# Designing an antibody Fv against UspA

The target is universal stress protein UspA from Rhodobacterales.

Target sequence: MFKSILLALDINDPDGAVRCTKAAVEMVTSQGASLHILNVVPDDGMAIVSASLKADHNETAVEASRAALRAWAQSNVPPELGPQLHVARGKIYDQILKTARKLNVDAIVVGAHNPELKDYLLGSNAARVARHAKQSVFVIR

Starting Fv, numbered sequentially along each chain: VH: EVQLVESGGGLVQPGGSLRLSCAASGFTLSSGRMNWVRQAPGKGLEWVSWIFFGGSNSYYADSVKGRFTISRDNAKNSLSLQMNSLRDEDTAVYYCARQDAWQVDNGLDVWGQGTTVTVSS VL: DIQMTQSPSSVSASVGDRVTITCRASQGIDDDLAWYQQKPGKAPKFLIYAASKLASGVPSRFSGSGSGTDFTLTISSLQPEDFATYYCLQDFGQPLTFGGGTKVEIK

Co-folded model of the target and the binder:
């Protein structure tokens, strides 16, 4: 069904990240699909950092994200799947949509959870991705 | 130093085949997206194909789809382009170019010097 | 396919001049636009990505702006080594497409 899948991780939500990763691995394994994994460094955090720090500290946040994503994949994804790892900076939903388009994936896996919302409510990034994506979107609760 | 070196260009008759290679040094082709871009004599740049080095995901320009096959050889740290059913309009300098997968918004940041393919009777 | 229209096709300028090159996309491409410099017989050189971000080692006299459909490359004070052909590239959608190029010539 799907040949290429984008998993969008929020590494700051480890429980959601585990559930999303498990779902994506099962989909990739069952269909022989390729796996891409994306972590987005939000602009909101970088705007605060920019106000108090020099531009070279912004590169440190991206480097930390790369290290965290590599460690995540080593711990949570079977190595034979050969996942492609990506980091982007900006608005989370926008970077997910952009990455999906540029990588030509046919499905996106995102988490539904926002800890500031009631359990049944969809977080704003997942809602925007589902509304605007041309690809199939799997929202993992 | 990060470098890309193309090889395998030459003269070939219409309908013939040719295989281009692109060797990478100073970095490992273990992830990321690699591209072929061509430039006909006196003309602009035309994107040909890309492939991810970690999976089988690839894409082709309509002008070459079904005739060209992009592939990778991780053991040799290289990229290949198999060109079949060559036409006069495939005459060009062929470049390989890297796109860093860690920054999806990044452009084609490293280019080879090109290899020339001439298709003529 | 997304068509990229570059203008002008050529420009004659003197050292020290400000040069502006435009690129227009046939549909919105957000900021997924890069700029390249190419001298005769050489491979293209990476200048700008994400419409406005300078590639490593590129002089600050180069700048890019725009989003959506209209994009601009500016050379604030033209130097002798800047005489070349410039190309834009969109990576918003498949296939990737280049603009037709703008040749910057010495006046």
């Amino acid at each position: 069904m799907f040949k290429s899948i984008l998993l969008a991780l929020d590494i700051n939500d480890p429980d959601g990240a585990v559930r999303c990763t498990k779902a994506a691995v099962e989909m990739v394994t069952s269909q022989g699909a390729s796996l891409h994994i994306l972590n987005v460094v939000p602009d909101d955090g970088m705007a605060i950092v920019s106000a108090s720090l020099k531009a070279d500290h912004n590169e440190t946040a991206v480097e930390a994200s790369r290290a965290a994503l590599r460690a995540w994949a080593q711990s949570n994804v079977p190595p034979e799947l050969g996942p492609q790892l990506h980091v982007a900076r900006g608005k989370i939903y926008d970077q997910i949509l952009k990455t999906a388009r540029k990588l030509n994936v046919d499905a996106i896996v995102v988490g539904a959870h926002n800890p500031e919302l009631k359990d049944y409510l969809l977080g704003s990034n997942a809602a925007r991705v589902a509304r605007h994506a041309k690809q199939s979107v799997f929202v993992i609760r | 130093e990060v470098q890309l070196v193309e090889s395998g260009g030459g003269l070939v008759q219409p309908g013939g085949s040719l295989r281009l290679s692109c060797a990478a040094s100073g970095f490992t082709l273990s992830s990321g997206r690699m591209n072929w871009v061509r430039q006909a004599p006196g003309k602009g740049l035309e994107w040909v194909s890309w492939i991810f080095f970690g999976g089988s995901n690839s894409y082709y320009a309509d002008s070459v789809k079904g005739r060209f096959t992009i592939s990778r050889d991780n053991a040799k740290n290289s990229l290949s382009l198999q060109m079949n059913s060559l036409r006069d309009e495939d005459t060009a300098v062929y470049y390989c170019a890297r796109q860093d997968a860690w920054q999806v918004d990044n452009g084609l940041d490293v280019w080879g010097q090109g290899t020339t393919v001439t298709v003529s009777s | 396919d997304i068509q990229m229209t570059q203008s002008p096709s050529s420009v004659s300028a003197s050292v020290g001049d400000r040069v502006t090159i435009t690129c227009r996309a046939s549909q919105g491409i957000d900021d997924d636009l890069a700029w390249y410099q190419q001298k005769p017989g050489k491979a293209p050189k990476f200048l700008i990505y994400a419409a406005s971000k300078l590639a490593s080692g590129v002089p600050s006299r180069f700048s890019g702006s725009g989003s959506g459909t209209d994009f601009t490359l500016t050379i604030s004070s033209l130097q002798p080594e800047d005489f070349a052909t410039y190309y834009c590239l969109q990576d918003f959608g498949q296939p990737l497409t280049f603009g037709g190029g703008t040749k910057v010539e010495i006046k």

All structures and binding effects here are computed, not measured.

## The heavy-chain loops and the basic helices

Consider heavy-chain phenylalanine 53 to glycine, glycine 54 to arginine and serine 56 to glycine. The Phe53 backbone hydrogen-bonds to target Gln84, Gly54 grazes target Gly82 and Gln84, and Ser56 has no lasting contact. Relative to the starting Fv, predicted affinity is raised, and this mutant becomes the working design. Gly53 only brushes target Gln84, and neither Arg54 nor Gly56 settles on a partner, so the contacts do not explain the gain.

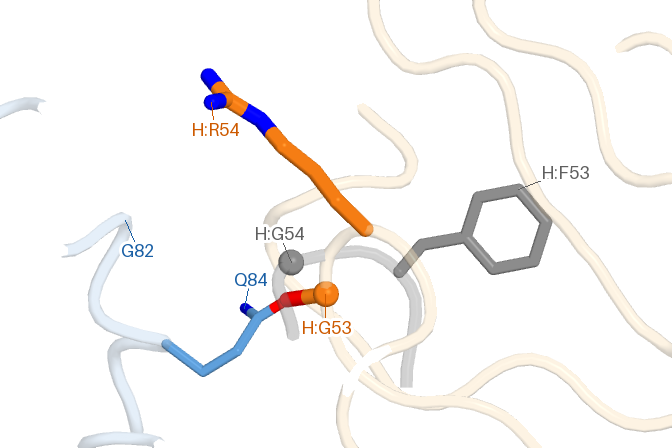
Heavy-chain glycine 54 to arginine and phenylalanine 53 to glycine near target Gly82 and Gln84, with old side chains gray, new ones orange and target residues blue. These views use one predicted model apiece and draw its polar contacts as dashes; the text counts only contacts that most of the models share.

The next mutant combines heavy-chain phenylalanine 52 to isoleucine and tryptophan 102 to glutamate with light-chain phenylalanine 92 to tyrosine. Phe52 lies against target His36, Gln84, His86 and Leu103, Trp102 against target Arg66 and Val87, and Phe92 against target Arg101. Under these substitutions, modelled binding is better, and all three are kept. Glu102 forms salt bridges with target Arg66 and Arg70, Ile52 retains all but the His86 contact, and Tyr92 holds Arg101 as before. Charge pairing plausibly helps, though it is not tested alone.

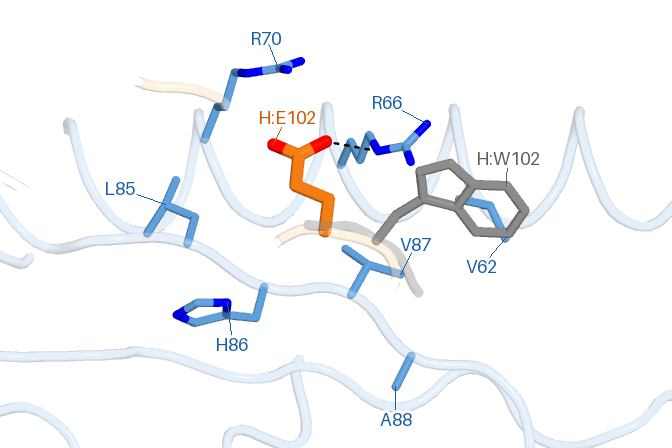
Heavy-chain tryptophan 102 to glutamate beside target Arg66, Arg70 and Val87.

Heavy-chain tyrosine 59 to glutamate comes with light-chain aspartate 32 to arginine and tyrosine 92 to isoleucine. Tyr59 rests on target Asn104, Asp32 pairs with target Lys98, Arg101 and Lys102, and Tyr92 leans on target Arg101. Set against the working design, this mutant is far inferior in predicted binding and is dropped. No reliable bound structure emerges. Arginine facing three positive residues would probably be repelled, but the other substitutions may share the blame.

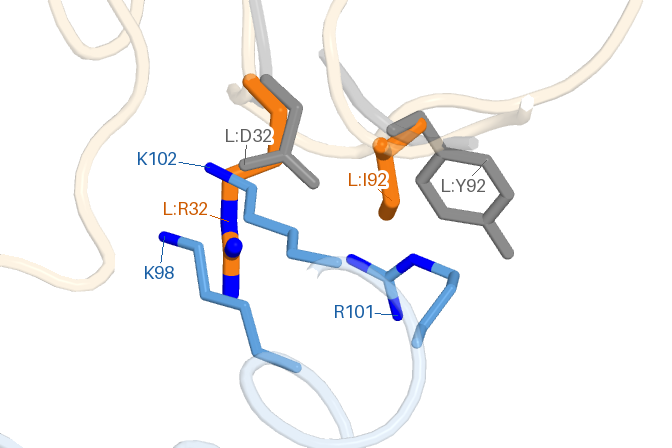
Light-chain aspartate 32 to arginine and tyrosine 92 to isoleucine, overlaid on the earlier design's pose, with target Lys98, Arg101 and Lys102.

Heavy-chain isoleucine 52 to glutamine is paired with glutamate 102 to tryptophan. Ile52 touches target His36, Gln84 and Leu103, while Glu102 bridges target Arg66 and Arg70. The model suggests that the pair leaves affinity lower than before, so neither is kept. Gln52 touches target His36 and hydrogen-bonds to the Leu103 backbone. Trp102 covers target Arg66, Leu85 and Val87 and bonds to Val87 backbone to backbone. These contacts may not repay the loss of the salt bridges and of a bond from heavy-chain Ser30 to target Gln84.

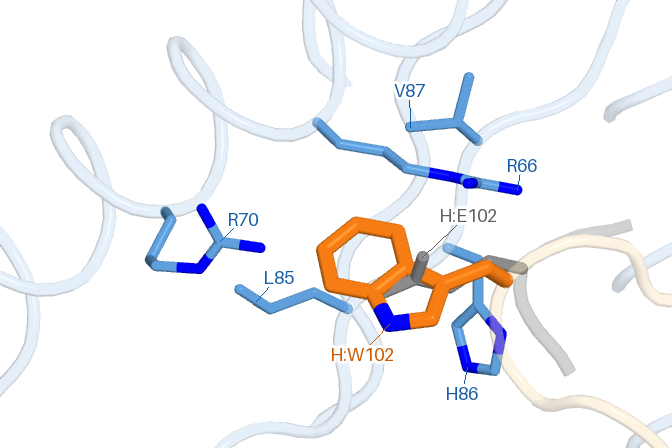
Heavy-chain glutamate 102 to tryptophan among target Arg66, Arg70, Leu85 and Val87.

Heavy-chain glycine 32 to tyrosine alters a CDR-H1 position with no stable target contact. It is likely an improvement in computed binding and is carried forward. Tyr32 also stays off the target, but heavy-chain Glu102 and Val104 gain backbone bonds to target Val87, and heavy-chain Asp105 pairs with target Lys98, while the Ser30 bond is lost. Replacing a flexible glycine may help position the neighbouring CDR-H3.

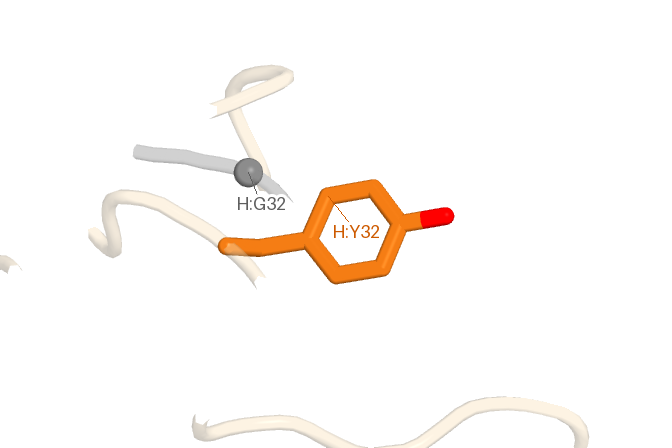
Heavy-chain glycine 32 to tyrosine, with no target residue close enough to draw.

Next come heavy-chain glycine 56 to glutamate and glutamate 102 to arginine, with light-chain aspartate 91 to alanine. Gly56 skims target Ser34, Glu102 engages target Arg66, Arg70 and Val87, and Asp91 forms a salt bridge with target Lys102. Predicted affinity is sharply lowered, and the working design stands. The mutant cannot be placed with confidence. Reversing one paired charge and deleting another is a likely cause, though the effects cannot be separated.

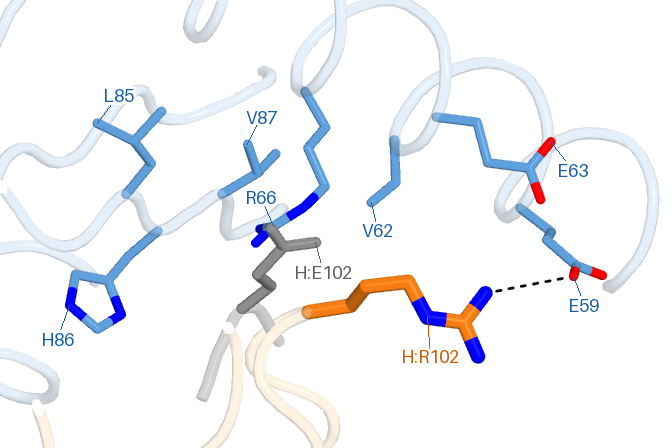
Heavy-chain glutamate 102 to arginine near target Glu63, Arg66 and Val87.

## Around target His36 and Lys102

Heavy-chain arginine 33 to serine accompanies isoleucine 52 to proline. Arg33 hydrogen-bonds to the backbone of target Lys102, and Ile52 sits against target His36, Gln84 and Leu103. Under this pair, computed binding is worse, and the mutant is set aside. Neither new residue keeps hold of the target, and heavy-chain Asn57 shifts its bonds to target Asn104 and Asp106. Serine is probably too short to reach, and proline may distort CDR-H2.

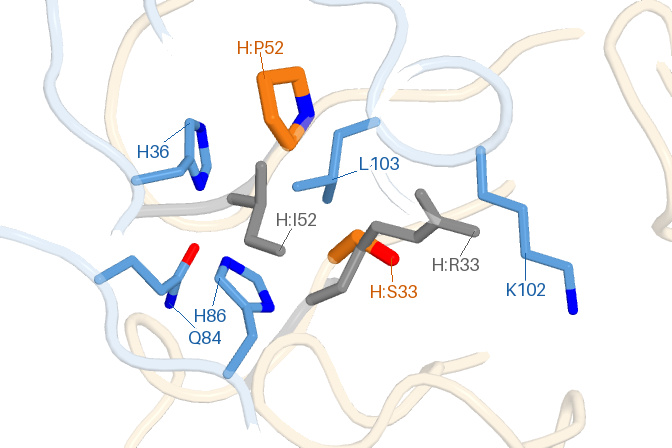
Heavy-chain isoleucine 52 to proline and arginine 33 to serine, with target His36, Gln84, Lys102 and Leu103.

Another mutant carries heavy-chain isoleucine 52 to serine, arginine 54 to methionine and aspartate 105 to tryptophan. Ile52 occupies the same patch, Arg54 by now touches target Gly82, and Asp105 pairs with target Lys98. Against the working design, its modelled binding is far inferior, and it is discarded. Ser52 hydrogen-bonds to target Gln84, Met54 lies on target Gly82 and Gln84, and Trp105 meets target Ala88. Lost nonpolar packing and a lost salt bridge may outweigh these additions.

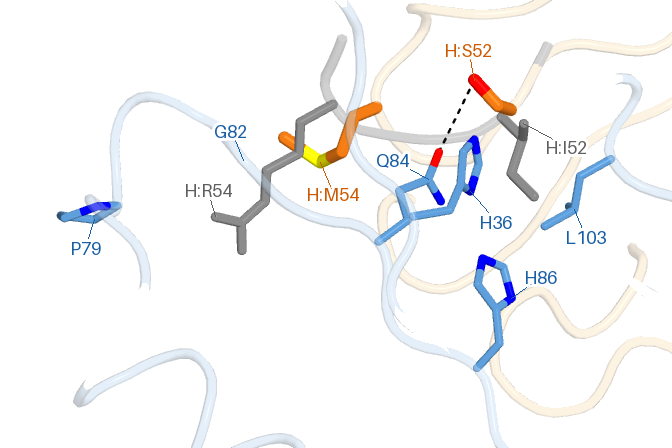
Heavy-chain arginine 54 to methionine and isoleucine 52 to serine, with target His36, Gly82, Gln84 and Leu103.

Light-chain aspartate 91 to phenylalanine is tried alone. Asp91 lies against target Lys102 and pairs with its charge. The model suggests that affinity ends up much lower than before, so Asp91 stays. No dependable complex is obtained. Together with the earlier mutant containing Ala91, this suggests that the lysine favors a small acidic neighbour, although the ring's bulk may also matter.

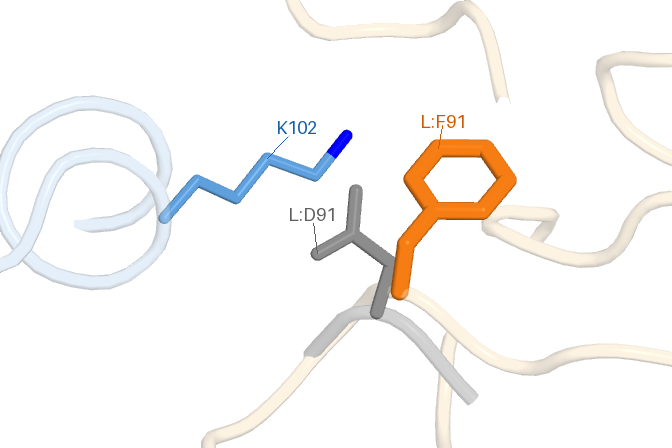
Light-chain aspartate 91 to phenylalanine beside target Lys102.

## CDR-H3 along the target strand

Heavy-chain alanine 101 to valine comes with glutamine 103 to aspartate. Ala101 touches target Gln84 and bonds through its backbone to target His86, while Gln103 grazes target Val62, Arg66 and Val87. The pair is likely an improvement in predicted binding and joins the working design. Val101 keeps the bond and fits against target His86 and Leu103, whereas Asp103 hardly reaches Val87. Heavy-chain Val104 trades its Val87 bond for packing against target Lys102 and Leu103, and heavy-chain Asp105 gains a salt bridge to Lys102, though light-chain Asp31 loses one to target Lys98. Snugger nonpolar packing may explain the joint gain.

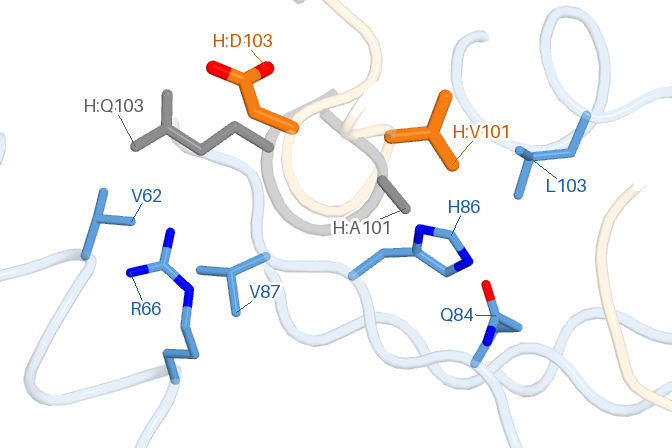
Heavy-chain alanine 101 to valine and glutamine 103 to aspartate, with target Gln84, His86, Val87 and Leu103.

Consider heavy-chain isoleucine 52 to glutamine and glutamate 102 to tryptophan in this newer background. Ile52 touches target His36 and Gln84, and Glu102 holds target Arg66, Arg70 and Val87. Expected affinity is neither appreciably raised nor lowered, and the working design is unchanged. Gln52 and Trp102 make much the same contacts as last time, while heavy-chain Gly53 gains a bond to target Gln84 and light-chain Asp31 regains target Lys98. These may offset the lost salt bridges, so the pair's cost appears to depend on its surroundings.

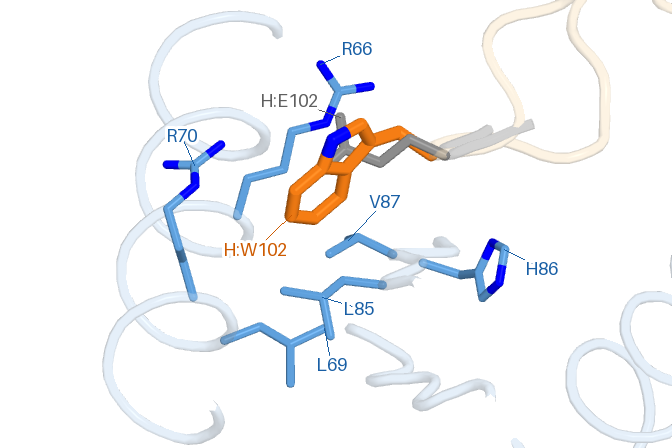
Heavy-chain glutamate 102 to tryptophan, with target Arg66, Arg70, His86 and Val87.

## CDR-H2 near target Ser34 and Asn104

Heavy-chain glycine 55 to glutamate is combined with tyrosine 59 to threonine. Gly55 just reaches target Ser34, and Tyr59 rests on target Asn104. Under these substitutions, predicted binding is better, and both are retained. Glu55 lies along target Gly32, Ala33 and Ser34, while Thr59 only brushes Asn104. The backbones of heavy-chain Arg54 and Glu55 bond to target Ser34, and that of Gly53 to target Gln84. The loop seems better seated, and either substitution could contribute.

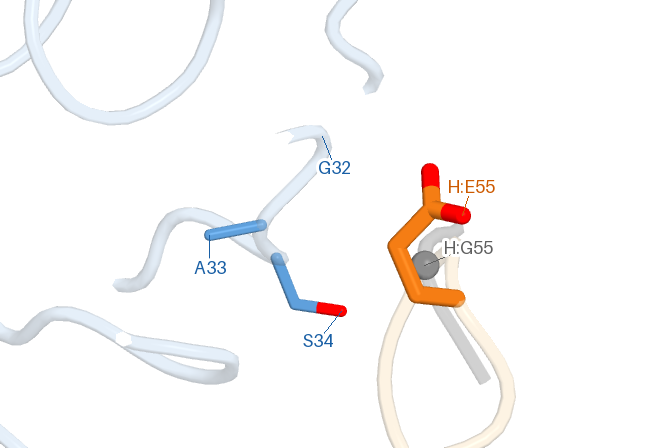
Heavy-chain glycine 55 to glutamate beside target Gly32, Ala33 and Ser34.

Heavy-chain threonine 59 to aspartate replaces that light contact with target Asn104. Set against the working design, the mutant is far inferior in computed binding and is rejected. Asp59 finds no steady partner, heavy-chain Asn57 moves from target Lys3 and Ser34 to Leu103 and Asn104, and heavy-chain Val101 loses target Leu103. An unpaired negative charge may unsettle this edge, consistent with the earlier mutant containing Glu59.

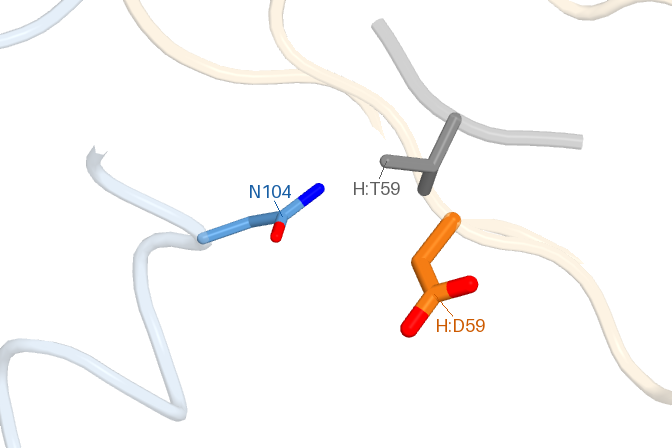
Heavy-chain threonine 59 to aspartate near target Asn104.

Heavy-chain glutamate 55 to leucine is tried with valine 101 to tyrosine. Glu55 spans target Gly32 to Ser34, and Val101 engages target His86 and Leu103. The pair is likely a wash for modelled affinity and is not adopted. Leu55 touches only target Ala33, and the backbone bonds from heavy-chain Gly53 and Arg54 disappear. Tyr101 keeps valine's contacts and adds target Lys102, so gains and losses may cancel.

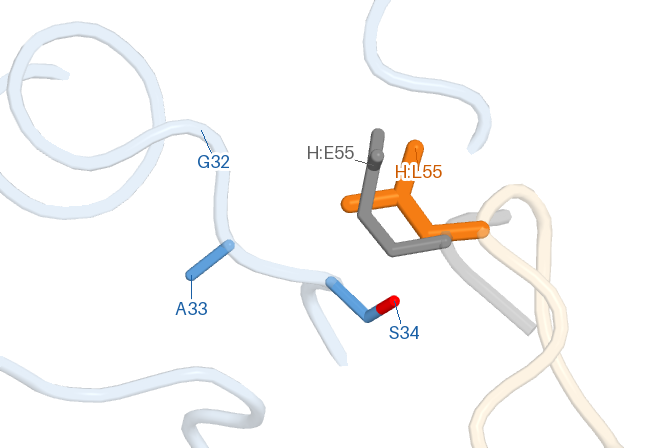
Heavy-chain glutamate 55 to leucine beside target Gly32, Ala33 and Ser34.

## The whole interface

The best design is the working design that acquires heavy-chain Glu55 and Thr59. It is predicted to bind far better than the starting Fv, with a confidently modelled interface.

Final sequence: VH: EVQLVESGGGLVQPGGSLRLSCAASGFTLSSYRMNWVRQAPGKGLEWVSWIIGREGNSTYADSVKGRFTISRDNAKNSLSLQMNSLRDEDTAVYYCARQDVEDVDNGLDVWGQGTTVTVSS VL: DIQMTQSPSSVSASVGDRVTITCRASQGIDDDLAWYQQKPGKAPKFLIYAASKLASGVPSRFSGSGSGTDFTLTISSLQPEDFATYYCLQDYGQPLTFGGGTKVEIK

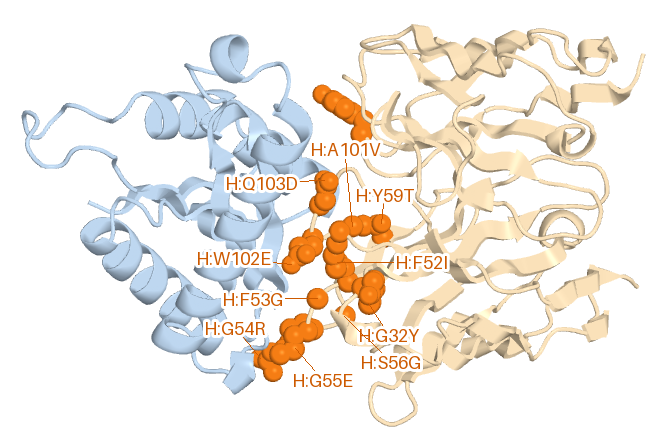
The final complex, with the target pale blue, the binder pale orange and side chains that differ from the start as orange spheres.

The predictions favor acidic side chains facing target Lys98, Arg101 and Lys102, supplied by light-chain Asp31, Asp32 and Asp91 and heavy-chain Asp105. Only Asp91 is tested alone. Light-chain Tyr92 adds an aromatic ring against Arg101, and heavy-chain Arg33 reaches the Lys102 backbone. Heavy-chain Glu102 suits target Arg66, although a mutant with tryptophan there keeps pace in one background.

Around target His36 and Leu103, they favor nonpolar packing from heavy-chain Ile52, Val101 and Val104. Backbone hydrogen bonds to target Ser34, Gln84, His86 and Val87 complete the interface, with apparently indirect help from heavy-chain Tyr32.

The predictions argue against aspartate at heavy-chain 59 and phenylalanine at light-chain 91. On the weaker evidence of combined substitutions, they also discourage arginine facing either basic patch, and proline or serine at heavy-chain 52.